# Editing an antibody Fv against a bacterial DUF4258 protein

The target is a bacterial DUF4258 domain-containing protein, possibly a single domain of it. The site spans several strands, a helix and an acidic loop, mixing hydrophobic surface with charges of both signs.

Target sequence: MSGLTFTSILWDRDDDPEGNVPHIARHNVTTEEVEDVFKKPTGTGTSRSSGRPIVFGDTRAGRHIMVAYEGIDASTAYPITAYEVRKRRRP

Starting Fv: VH: EVQLVESGAEVKKPGSSVKVSCKASGYFFITRAIHWVRQAPGQGLEWMGGINPLYDKTYYAQKFQGRVTITADESTSTAYMELSSLRSEDTAVYYCARQKLGTPGSLDVWGQGTTVTVSS VL: QSALTQPASVSGSLGQSVTISCTGTSSDTRNLKNVSWYQQHPGKAPNLMIYESNRAPGVSNRFSGSKSGNTASLTISGLQAEDEADYYCSSALGEYTPVFGGGTKLTVL

Folding the sequences together gives this model.
Amino acid sequence: MSGLTFTSILWDRDDDPEGNVPHIARHNVTTEEVEDVFKKPTGTGTSRSSGRPIVFGDTRAGRHIMVAYEGIDASTAYPITAYEVRKRRRP
Amino acid sequence: EVQLVESGAEVKKPGSSVKVSCKASGYFFITRAIHWVRQAPGQGLEWMGGINPLYDKTYYAQKFQGRVTITADESTSTAYMELSSLRSEDTAVYYCARQKLGTPGSLDVWGQGTTVTVSS
Amino acid sequence: QSALTQPASVSGSLGQSVTISCTGTSSDTRNLKNVSWYQQHPGKAPNLMIYESNRAPGVSNRFSGSKSGNTASLTISGLQAEDEADYYCSSALGEYTPVFGGGTKLTVL
Repeated sequence: MSGLTFTSILWDRDDDPEGNVPHIARHNVTTEEVEDVFKKPTGTGTSRSSGRPIVFGDTRAGRHIMVAYEGIDASTAYPITAYEVRKRRRP
Repeated sequence: EVQLVESGAEVKKPGSSVKVSCKASGYFFITRAIHWVRQAPGQGLEWMGGINPLYDKTYYAQKFQGRVTITADESTSTAYMELSSLRSEDTAVYYCARQKLGTPGSLDVWGQGTTVTVSS
Repeated sequence: QSALTQPASVSGSLGQSVTISCTGTSSDTRNLKNVSWYQQHPGKAPNLMIYESNRAPGVSNRFSGSKSGNTASLTISGLQAEDEADYYCSSALGEYTPVFGGGTKLTVL
């Protein structure tokens, strides 16, 4: 997958109830699963509702995950939310 | 601990300007929008505008268009709101507030408020 | 006039339930989106209580939010003295553009 070059993920403190870790956990997605998606992305896009960049990938357990994020800089992504999603047909 | 700490109270004359600061701590400043909400004595909350510091993008309520300027300084983790051409009706408490992660228009952390009094 | 209409005041007795409404009043608020509720005690900053149908961290399950079409509702069950406060709804059509209702004073009898 060309063009996606993040080498690190910015995670808020675990004990921050308003941080991105508990926010993503509400959708039954772990930080490890988000990291799997960024390591081996299967697709990218832009959220229609927020305009944020999104990335898709498969976890080691076979879940297909969508992550909405912000690029903090050229090497660092800040995940906002993530969901397990069904694989969509390619156009 | 996430905190927004605002600058101290101001007493201003009509026609002047005021600039209120909002120092953020306890989180990565550029990851969340900062909003400004005021409250006149005995009145309700009124959204003035906000800034997404990651993109330096500002948003203003139509009522304040042309009089309010919102900025952010990433190096000091501080947002600013400047209101010009002050009138007695601008006497209010001015709050800064952080936008909740991934949640349009919801404000999860608030500053303590800055009282601005406009009198002649 | 506010884009969101709330009753000026509501009251309820200790242990009872009350509901505060928030209704869109313009074309921009015909179908409320991204509704939040805030509690404000005198002299204090507002506190986020509800965003859509979710409670903010640390908020008692006595507080719940719902929405039907153009009207959102905050319900407070098992009223306690400390619930006496002002309550504001907000709605956002855009990611960064909230508007507030006029506020409702809750009196606990």

All structures here are computed, and the effects on binding are estimates that no experiment has tested.

Numbering is sequential along each chain rather than following an antibody scheme, and binder residues are marked heavy or light. On the target, the strands present Leu10, Ile72, Tyr78 and Ile80 along with the charged Arg52 and Glu70. The helix supplies Asn20, His23 and Arg26, and the loop includes Asp12, Pro17 and Glu18.

## Heavy L101I

Put simply, heavy L101I is predicted to make this binder stick more tightly than the starting design. In CDR-H3, both leucine and isoleucine rest against target Asn20, His23, Tyr78 and Ile80, so branching closer to the backbone may just suit that surface better. Elsewhere, light Asn54 gains a hydrogen bond to target Arg26, and heavy Lys100 no longer sits near that arginine's like charge. The edit is carried forward.

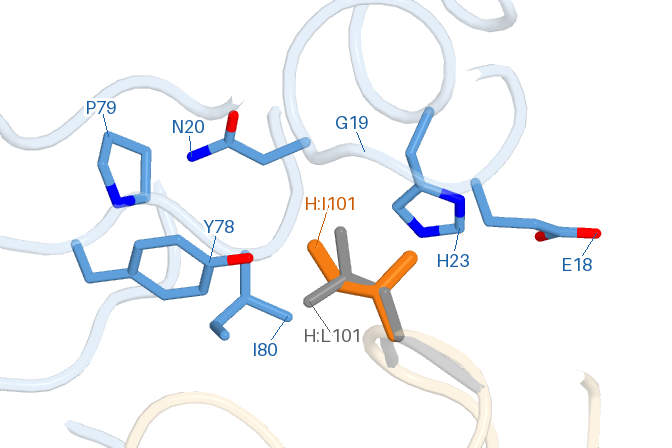
Heavy L101I beside target Asn20, His23, Tyr78 and Ile80, with the old side chain gray, the new one orange and target residues blue. Throughout, dashed lines are the polar contacts of just the one model drawn; a bond that most other predictions lack is treated as absent in the text.

## Heavy Y55A/D108E with light Y51I

Predicted effect on affinity, heavy Y55A/D108E with light Y51I: strongly detrimental. Beforehand, heavy Tyr55 lies against target Glu70 and hydrogen-bonds to it, heavy Asp108 sits by target Glu18, and light Tyr51 grazes target Arg26. The variant cannot be placed reliably on the target, so its new contacts are unknown. Removing a partner for Glu70 while keeping an acid near Glu18 looks unhelpful, but no single edit can be blamed.

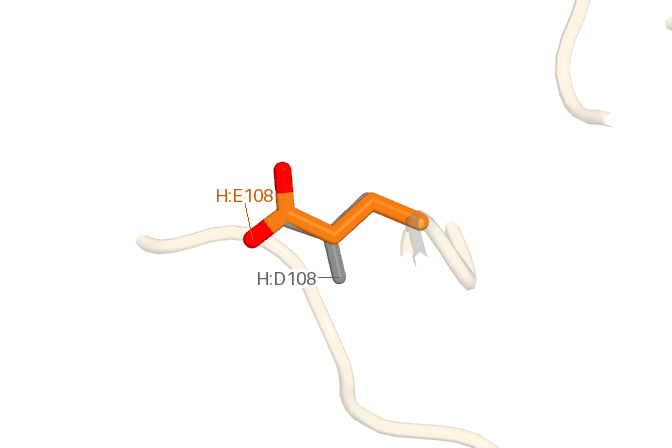
Heavy D108E, with the old binder overlaid on the new pose and no target residue near enough to draw.

## Light E95Q

The light E95Q variant is expected to show much weaker binding than the best design so far. Light Glu95, in CDR-L3, forms a salt bridge with target Arg52. Glutamine has nearly the same shape but no charge, and with it the binding arrangement becomes uncertain. That suggests the negative charge itself matters here.

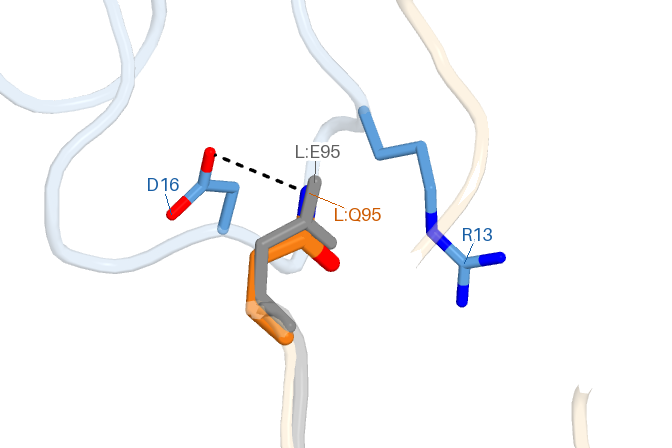
Light E95Q with target Arg13 and Asp16, the old binder overlaid on the new pose.

## Heavy G26E/R32H/L54F

By prediction, the binder with heavy G26E/R32H/L54F should bind far less avidly than the best design so far. Before the edits, heavy Gly26 only brushes target Arg13, heavy Arg32 hydrogen-bonds to the backbone of target Glu18, and heavy Leu54 leans on target Glu70 and Ile72. No trustworthy pose emerges afterward. Histidine may lack arginine's reach, or phenylalanine may fit poorly, but these possibilities cannot be separated.

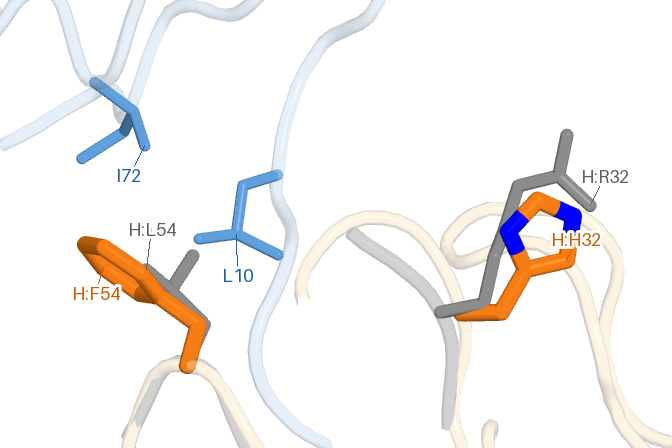
Heavy R32H/L54F with target Leu10 and Ile72, the old binder overlaid on the new pose.

## Heavy D108A

In short, heavy D108A makes this binder stick more tightly in the model. The CDR-H3 aspartate presses a negative charge against target Glu18, whereas alanine is neutral and makes only slight contact. Relief of that repulsion is the likely explanation, and heavy Arg32 also picks up a hydrogen bond to target Tyr78. The edit joins heavy L101I in the best design so far.

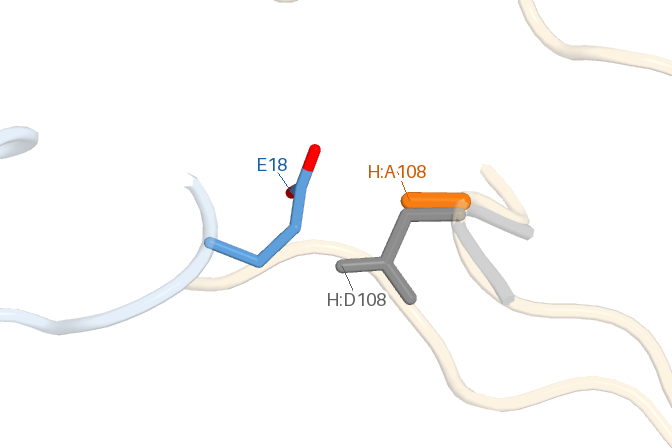
Heavy D108A next to target Glu18.

## Heavy T31M with light P57L/E95M

Computed effect on affinity, heavy T31M with light P57L/E95M: strongly detrimental. Heavy Met31 keeps threonine's contact with target Tyr78 and extends to Glu70 and Ile72, but heavy Ile30 and Leu54 both lose their hold on Ile72, as though displaced. Light Leu57 retains target Pro17 but lets go of Glu18. Light Met95 gives up the salt bridge and merely skims target Ser50 and Arg52. The added packing, including heavy Phe28 against target Asp12, apparently cannot repay these losses.

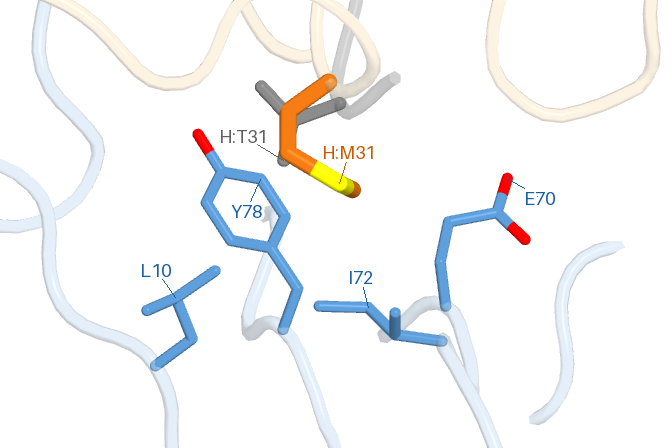
Heavy T31M among target Leu10, Glu70, Ile72 and Tyr78.

## Heavy Y55K

The heavy Y55K variant is expected to bind on par with the best design so far. In CDR-H2, tyrosine's hydrogen bond and packing against target Glu70 give way to a lysine salt bridge with the same residue. It looks like an even trade between two ways of engaging a carboxylate, and the best design so far is unchanged.

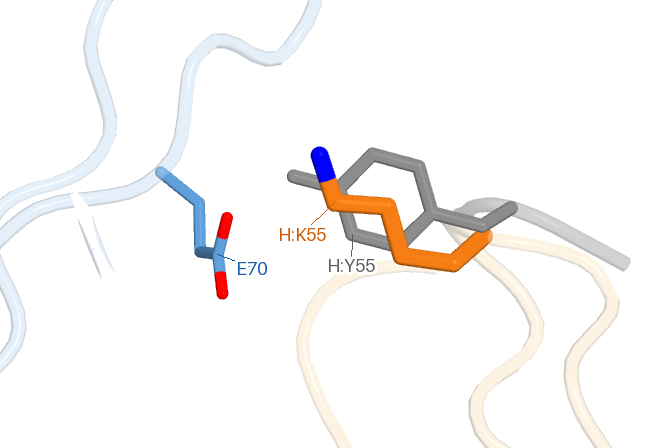
Heavy Y55K beside target Glu70.

## Heavy T31W

The binder with heavy T31W is predicted to bind far less avidly than the best design so far. The small CDR-H1 threonine sits against target Tyr78, and with tryptophan the model finds no dependable placement. Limited room is a reasonable inference, consistent with the neighbors that lose contact in the methionine-containing variant.

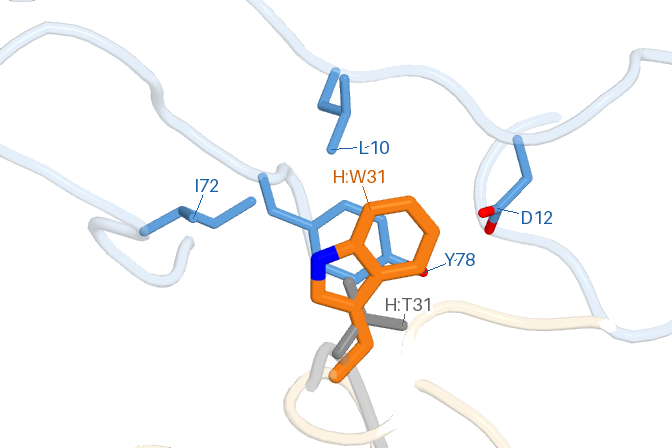
Heavy T31W with target Leu10, Asp12, Ile72 and Tyr78.

## Light E95L

Put simply, light E95L is predicted to make this binder stick less tightly. Leucine cannot form glutamate's salt bridge and only grazes target Ser50 and Arg52. Like the glutamine and methionine variants, it points to a need for an acid here. The contacts do not explain why leucine costs less than the more similar glutamine.

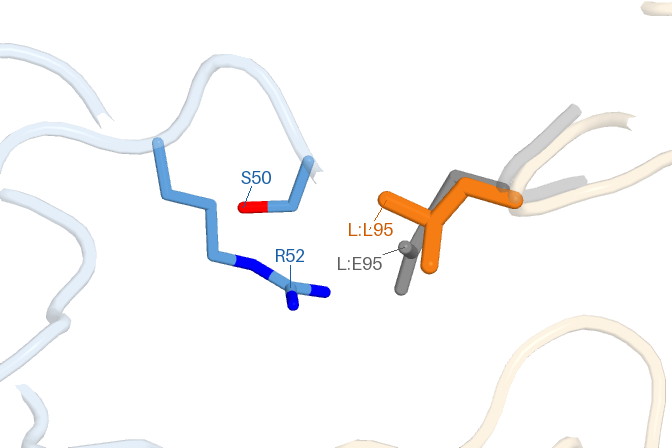
Light E95L near target Ser50 and Arg52.

## Heavy Y55K/G102D/S106A

Predicted effect on affinity, heavy Y55K/G102D/S106A: beneficial. Heavy Gly102, in CDR-H3, scarcely reaches target His23, Arg52 and Ile80. Aspartate there hydrogen-bonds to His23, forms a salt bridge with Arg52, and nestles against His23, Ile80 and Thr81. Heavy Lys55 again pairs with target Glu70, while heavy position 106 makes no lasting contact as serine or alanine.

Since heavy Y55K alone is neutral, the aspartate is the most plausible source of the gain, although no variant isolates it. All three edits are carried forward.

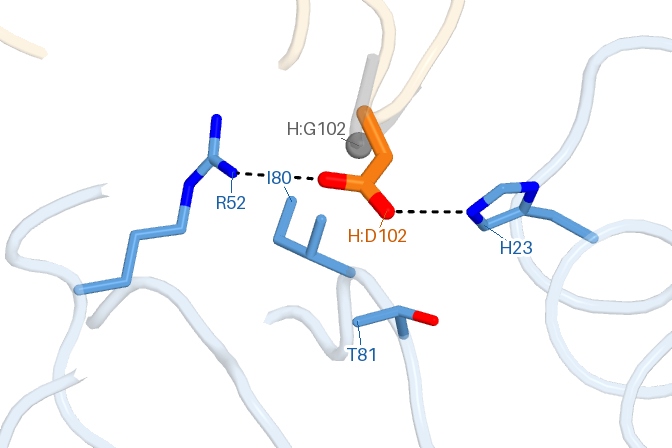
Heavy G102D among target His23, Arg52, Ile80 and Thr81.

## Heavy F28L/I101V/D102T

The heavy F28L/I101V/D102T variant is expected to show much weaker binding than the best design so far. Heavy Leu28 still meets target Leu10, as phenylalanine does. The shorter heavy Val101 keeps target Ile80 and gains a backbone hydrogen bond to Arg52, but loses Asn20, His23 and Tyr78. Heavy Thr102 still touches target His23 and Ile80, without aspartate's hydrogen bond or salt bridge. The CDR-H3 losses probably dominate, though their shares are unknown.

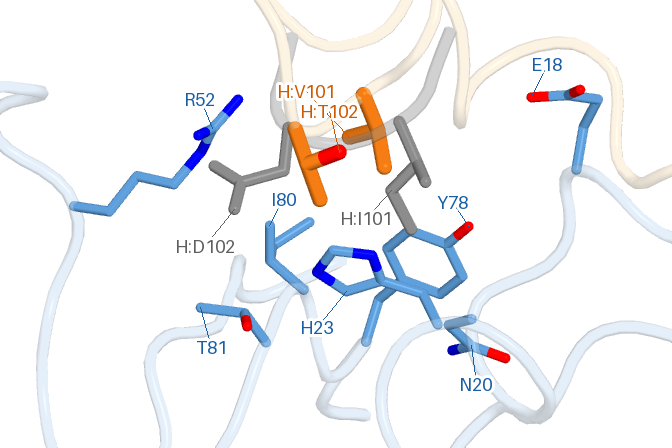
Heavy I101V/D102T with target Asn20, His23, Arg52, Tyr78 and Ile80.

## Heavy L54S

In the model, the binder with heavy L54S should bind far less avidly than the best design so far. Leucine in CDR-H2 covers target Glu70 and Ile72, while serine barely reaches Glu70. The hydrogen bond from light Asn54 to target Arg26 also disappears. This single edit is good evidence that the position needs a hydrophobic side chain large enough to reach the strand.

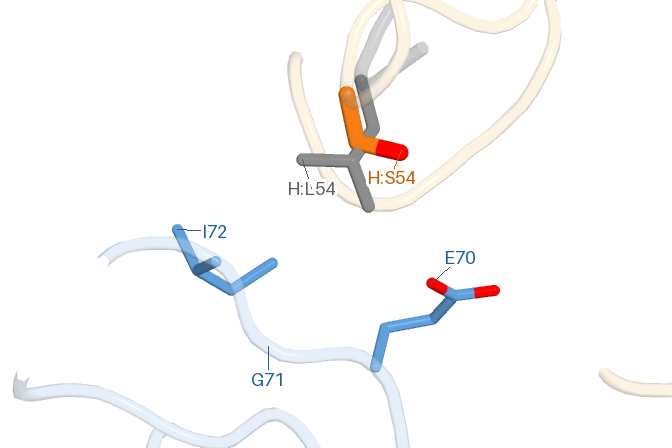
Heavy L54S beside target Glu70, Gly71 and Ile72.

## Light N54H

Put simply, light N54H is predicted to leave this binder sticking about as before. The CDR-L2 asparagine hydrogen-bonds to target Arg26, whereas histidine makes only a glancing contact. That bond therefore seems to contribute little, which also suggests it is not the main loss in heavy L54S. Asparagine stays.

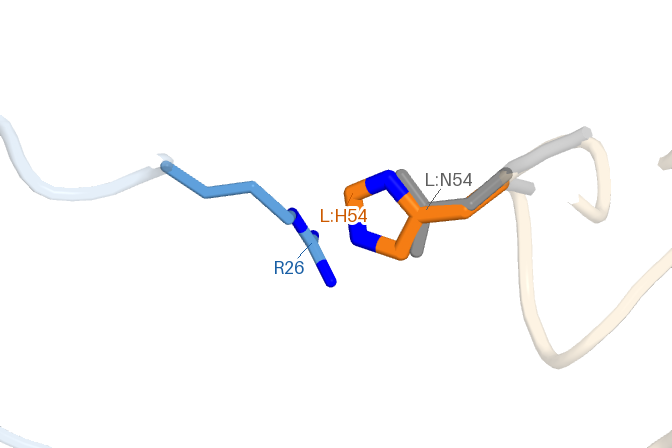
Light N54H near target Arg26.

## Heavy L54K/I101N/A108K

Modeled effect on affinity, heavy L54K/I101N/A108K: strongly detrimental. In the best design so far, heavy Leu54 and Ile101 supply hydrophobic packing around target Ile72, Tyr78 and Ile80, and heavy Ala108 now rests on target Glu18. The variant has no reliable pose, so a lysine pairing with Glu70 or Glu18 cannot be assumed. Putting polar groups at both packing positions is a plausible cause.

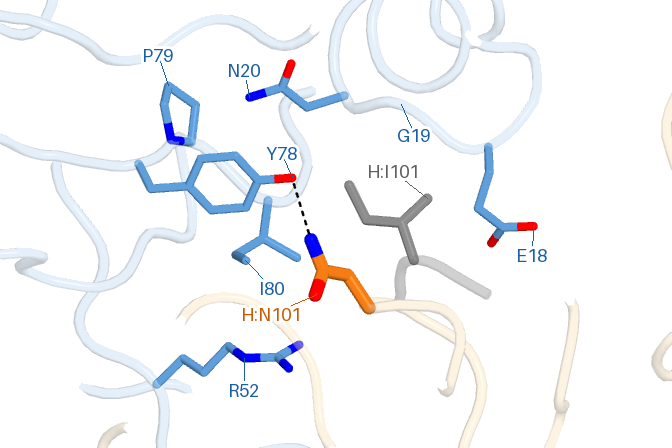
Heavy I101N with target Glu18, Asn20, Arg52, Tyr78 and Ile80.

## Light A92S

The light A92S variant is expected to show binding on par with the best design so far. Neither alanine nor serine at this CDR-L3 position keeps steady contact with the target, so the added hydroxyl presumably has nothing there to engage. The edit is not kept.

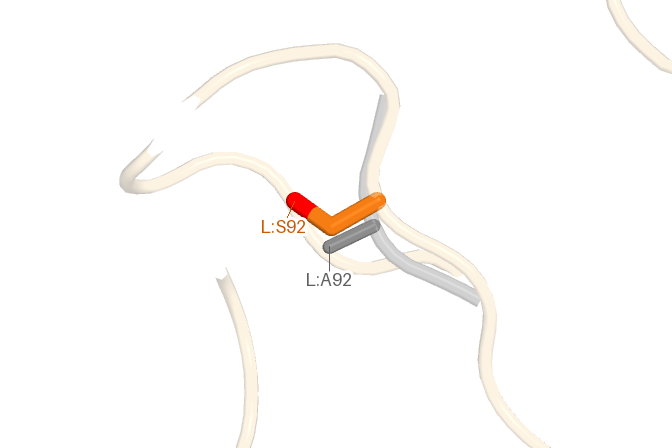
Light A92S, with no target residue near enough to draw.

## Heavy L54F/K100R with light Y96I

The binder with heavy L54F/K100R and light Y96I is predicted to bind far less avidly than the best design so far. Heavy Phe54 adds target Gly71 to leucine's contacts. Heavy Arg100 preserves the salt bridge to target Glu18 but brings positive charge near Arg26, and light Ile96 loses tyrosine's faint contact with target Arg52.

The damage may be partly indirect, since light Glu95 loses its salt bridge to target Arg52 and heavy Asp102 its hydrogen bond to target His23. Which edit causes this is unclear.

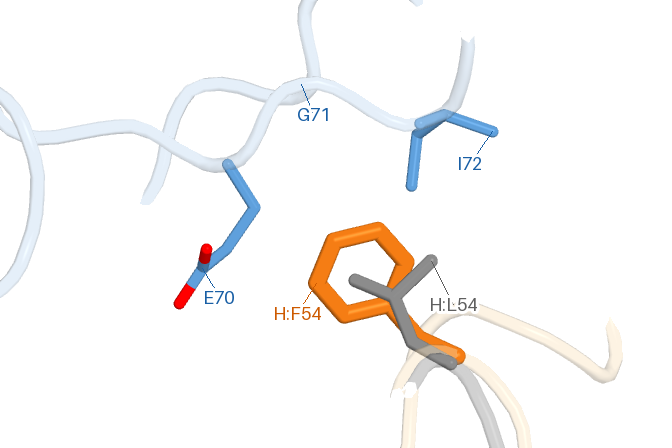
Heavy L54F beside target Glu70, Gly71 and Ile72.

## Light S53F

In short, light S53F leaves the predicted grip on the target much as it is. This CDR-L2 position makes no persistent contact as serine or phenylalanine, so the extra hydrophobic surface apparently goes unused. Serine is retained.

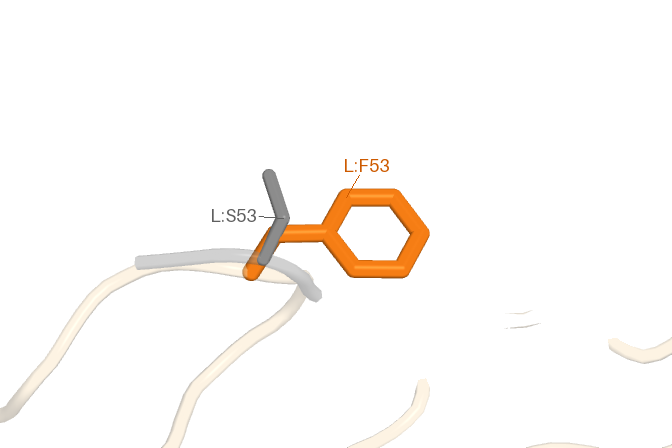
Light S53F, with no target residue within drawing distance.

## Heavy A108N

Effect on affinity, heavy A108N: none expected. Asparagine replaces alanine's packing against target Glu18 with a hydrogen bond, and heavy Phe28 gains contact with target Asp12. Against that, heavy Lys100 approaches the like charge of target Arg26, light Asn54 loses its bond to that arginine, and light Pro57 leaves target Pro17. These shifts may cancel, and alanine stays.

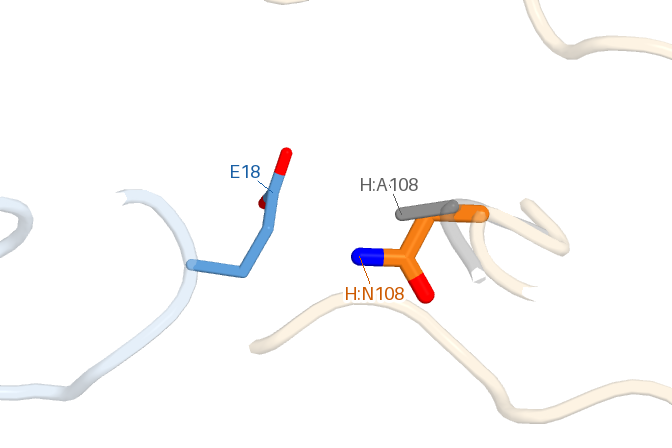
Heavy A108N next to target Glu18.

## The final design and what the target favors

The best design overall carries heavy Y55K/L101I/G102D/S106A/D108A with an unchanged light chain. It is predicted to bind far better than the start, and its interface is modeled with confidence.

Final Fv: VH: EVQLVESGAEVKKPGSSVKVSCKASGYFFITRAIHWVRQAPGQGLEWMGGINPLKDKTYYAQKFQGRVTITADESTSTAYMELSSLRSEDTAVYYCARQKIDTPGALAVWGQGTTVTVSS VL: QSALTQPASVSGSLGQSVTISCTGTSSDTRNLKNVSWYQQHPGKAPNLMIYESNRAPGVSNRFSGSKSGNTASLTISGLQAEDEADYYCSSALGEYTPVFGGGTKLTVL

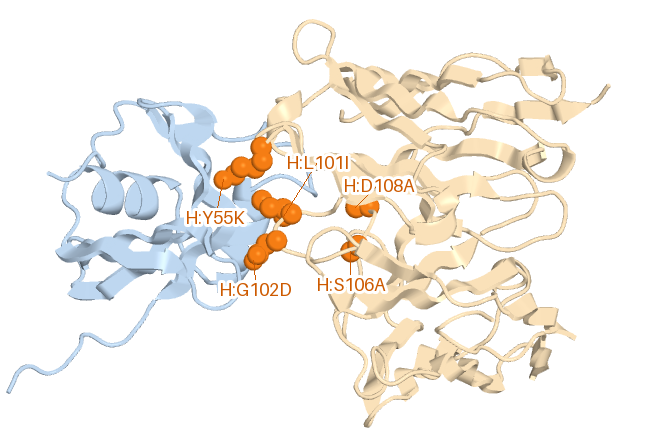
The final complex, with the target pale blue, the binder pale orange and side chains that differ from the start as orange spheres.

The predictions favor well-fitted aliphatic side chains at the main packing positions: isoleucine at heavy 101 against target Asn20, His23, Tyr78 and Ile80, and leucine at heavy 54 against target Glu70 and Ile72. They also favor keeping the small threonine at heavy 31, beside target Tyr78.

Around that packing, they favor matched charges. Target Arg52 is best served by acids, at light 95 and probably heavy 102, where aspartate also engages target His23. Target Glu70 accepts tyrosine or lysine at heavy 55. Heavy Arg32 and Lys100 pair with target Asp12 and Glu18, respectively, though neither is edited alone. Heavy 108, also beside Glu18, does best with a neutral residue such as alanine or asparagine.

The predictions argue against an acid at heavy 108, loss of charge at light 95, bulk at heavy 31 and a small polar residue at heavy 54. Phenylalanine at heavy 54 and smaller or polar residues at heavy 101 look risky too, though that evidence comes only from combined edits. The substitutions tried at light 53, 54 and 92 make little predicted difference.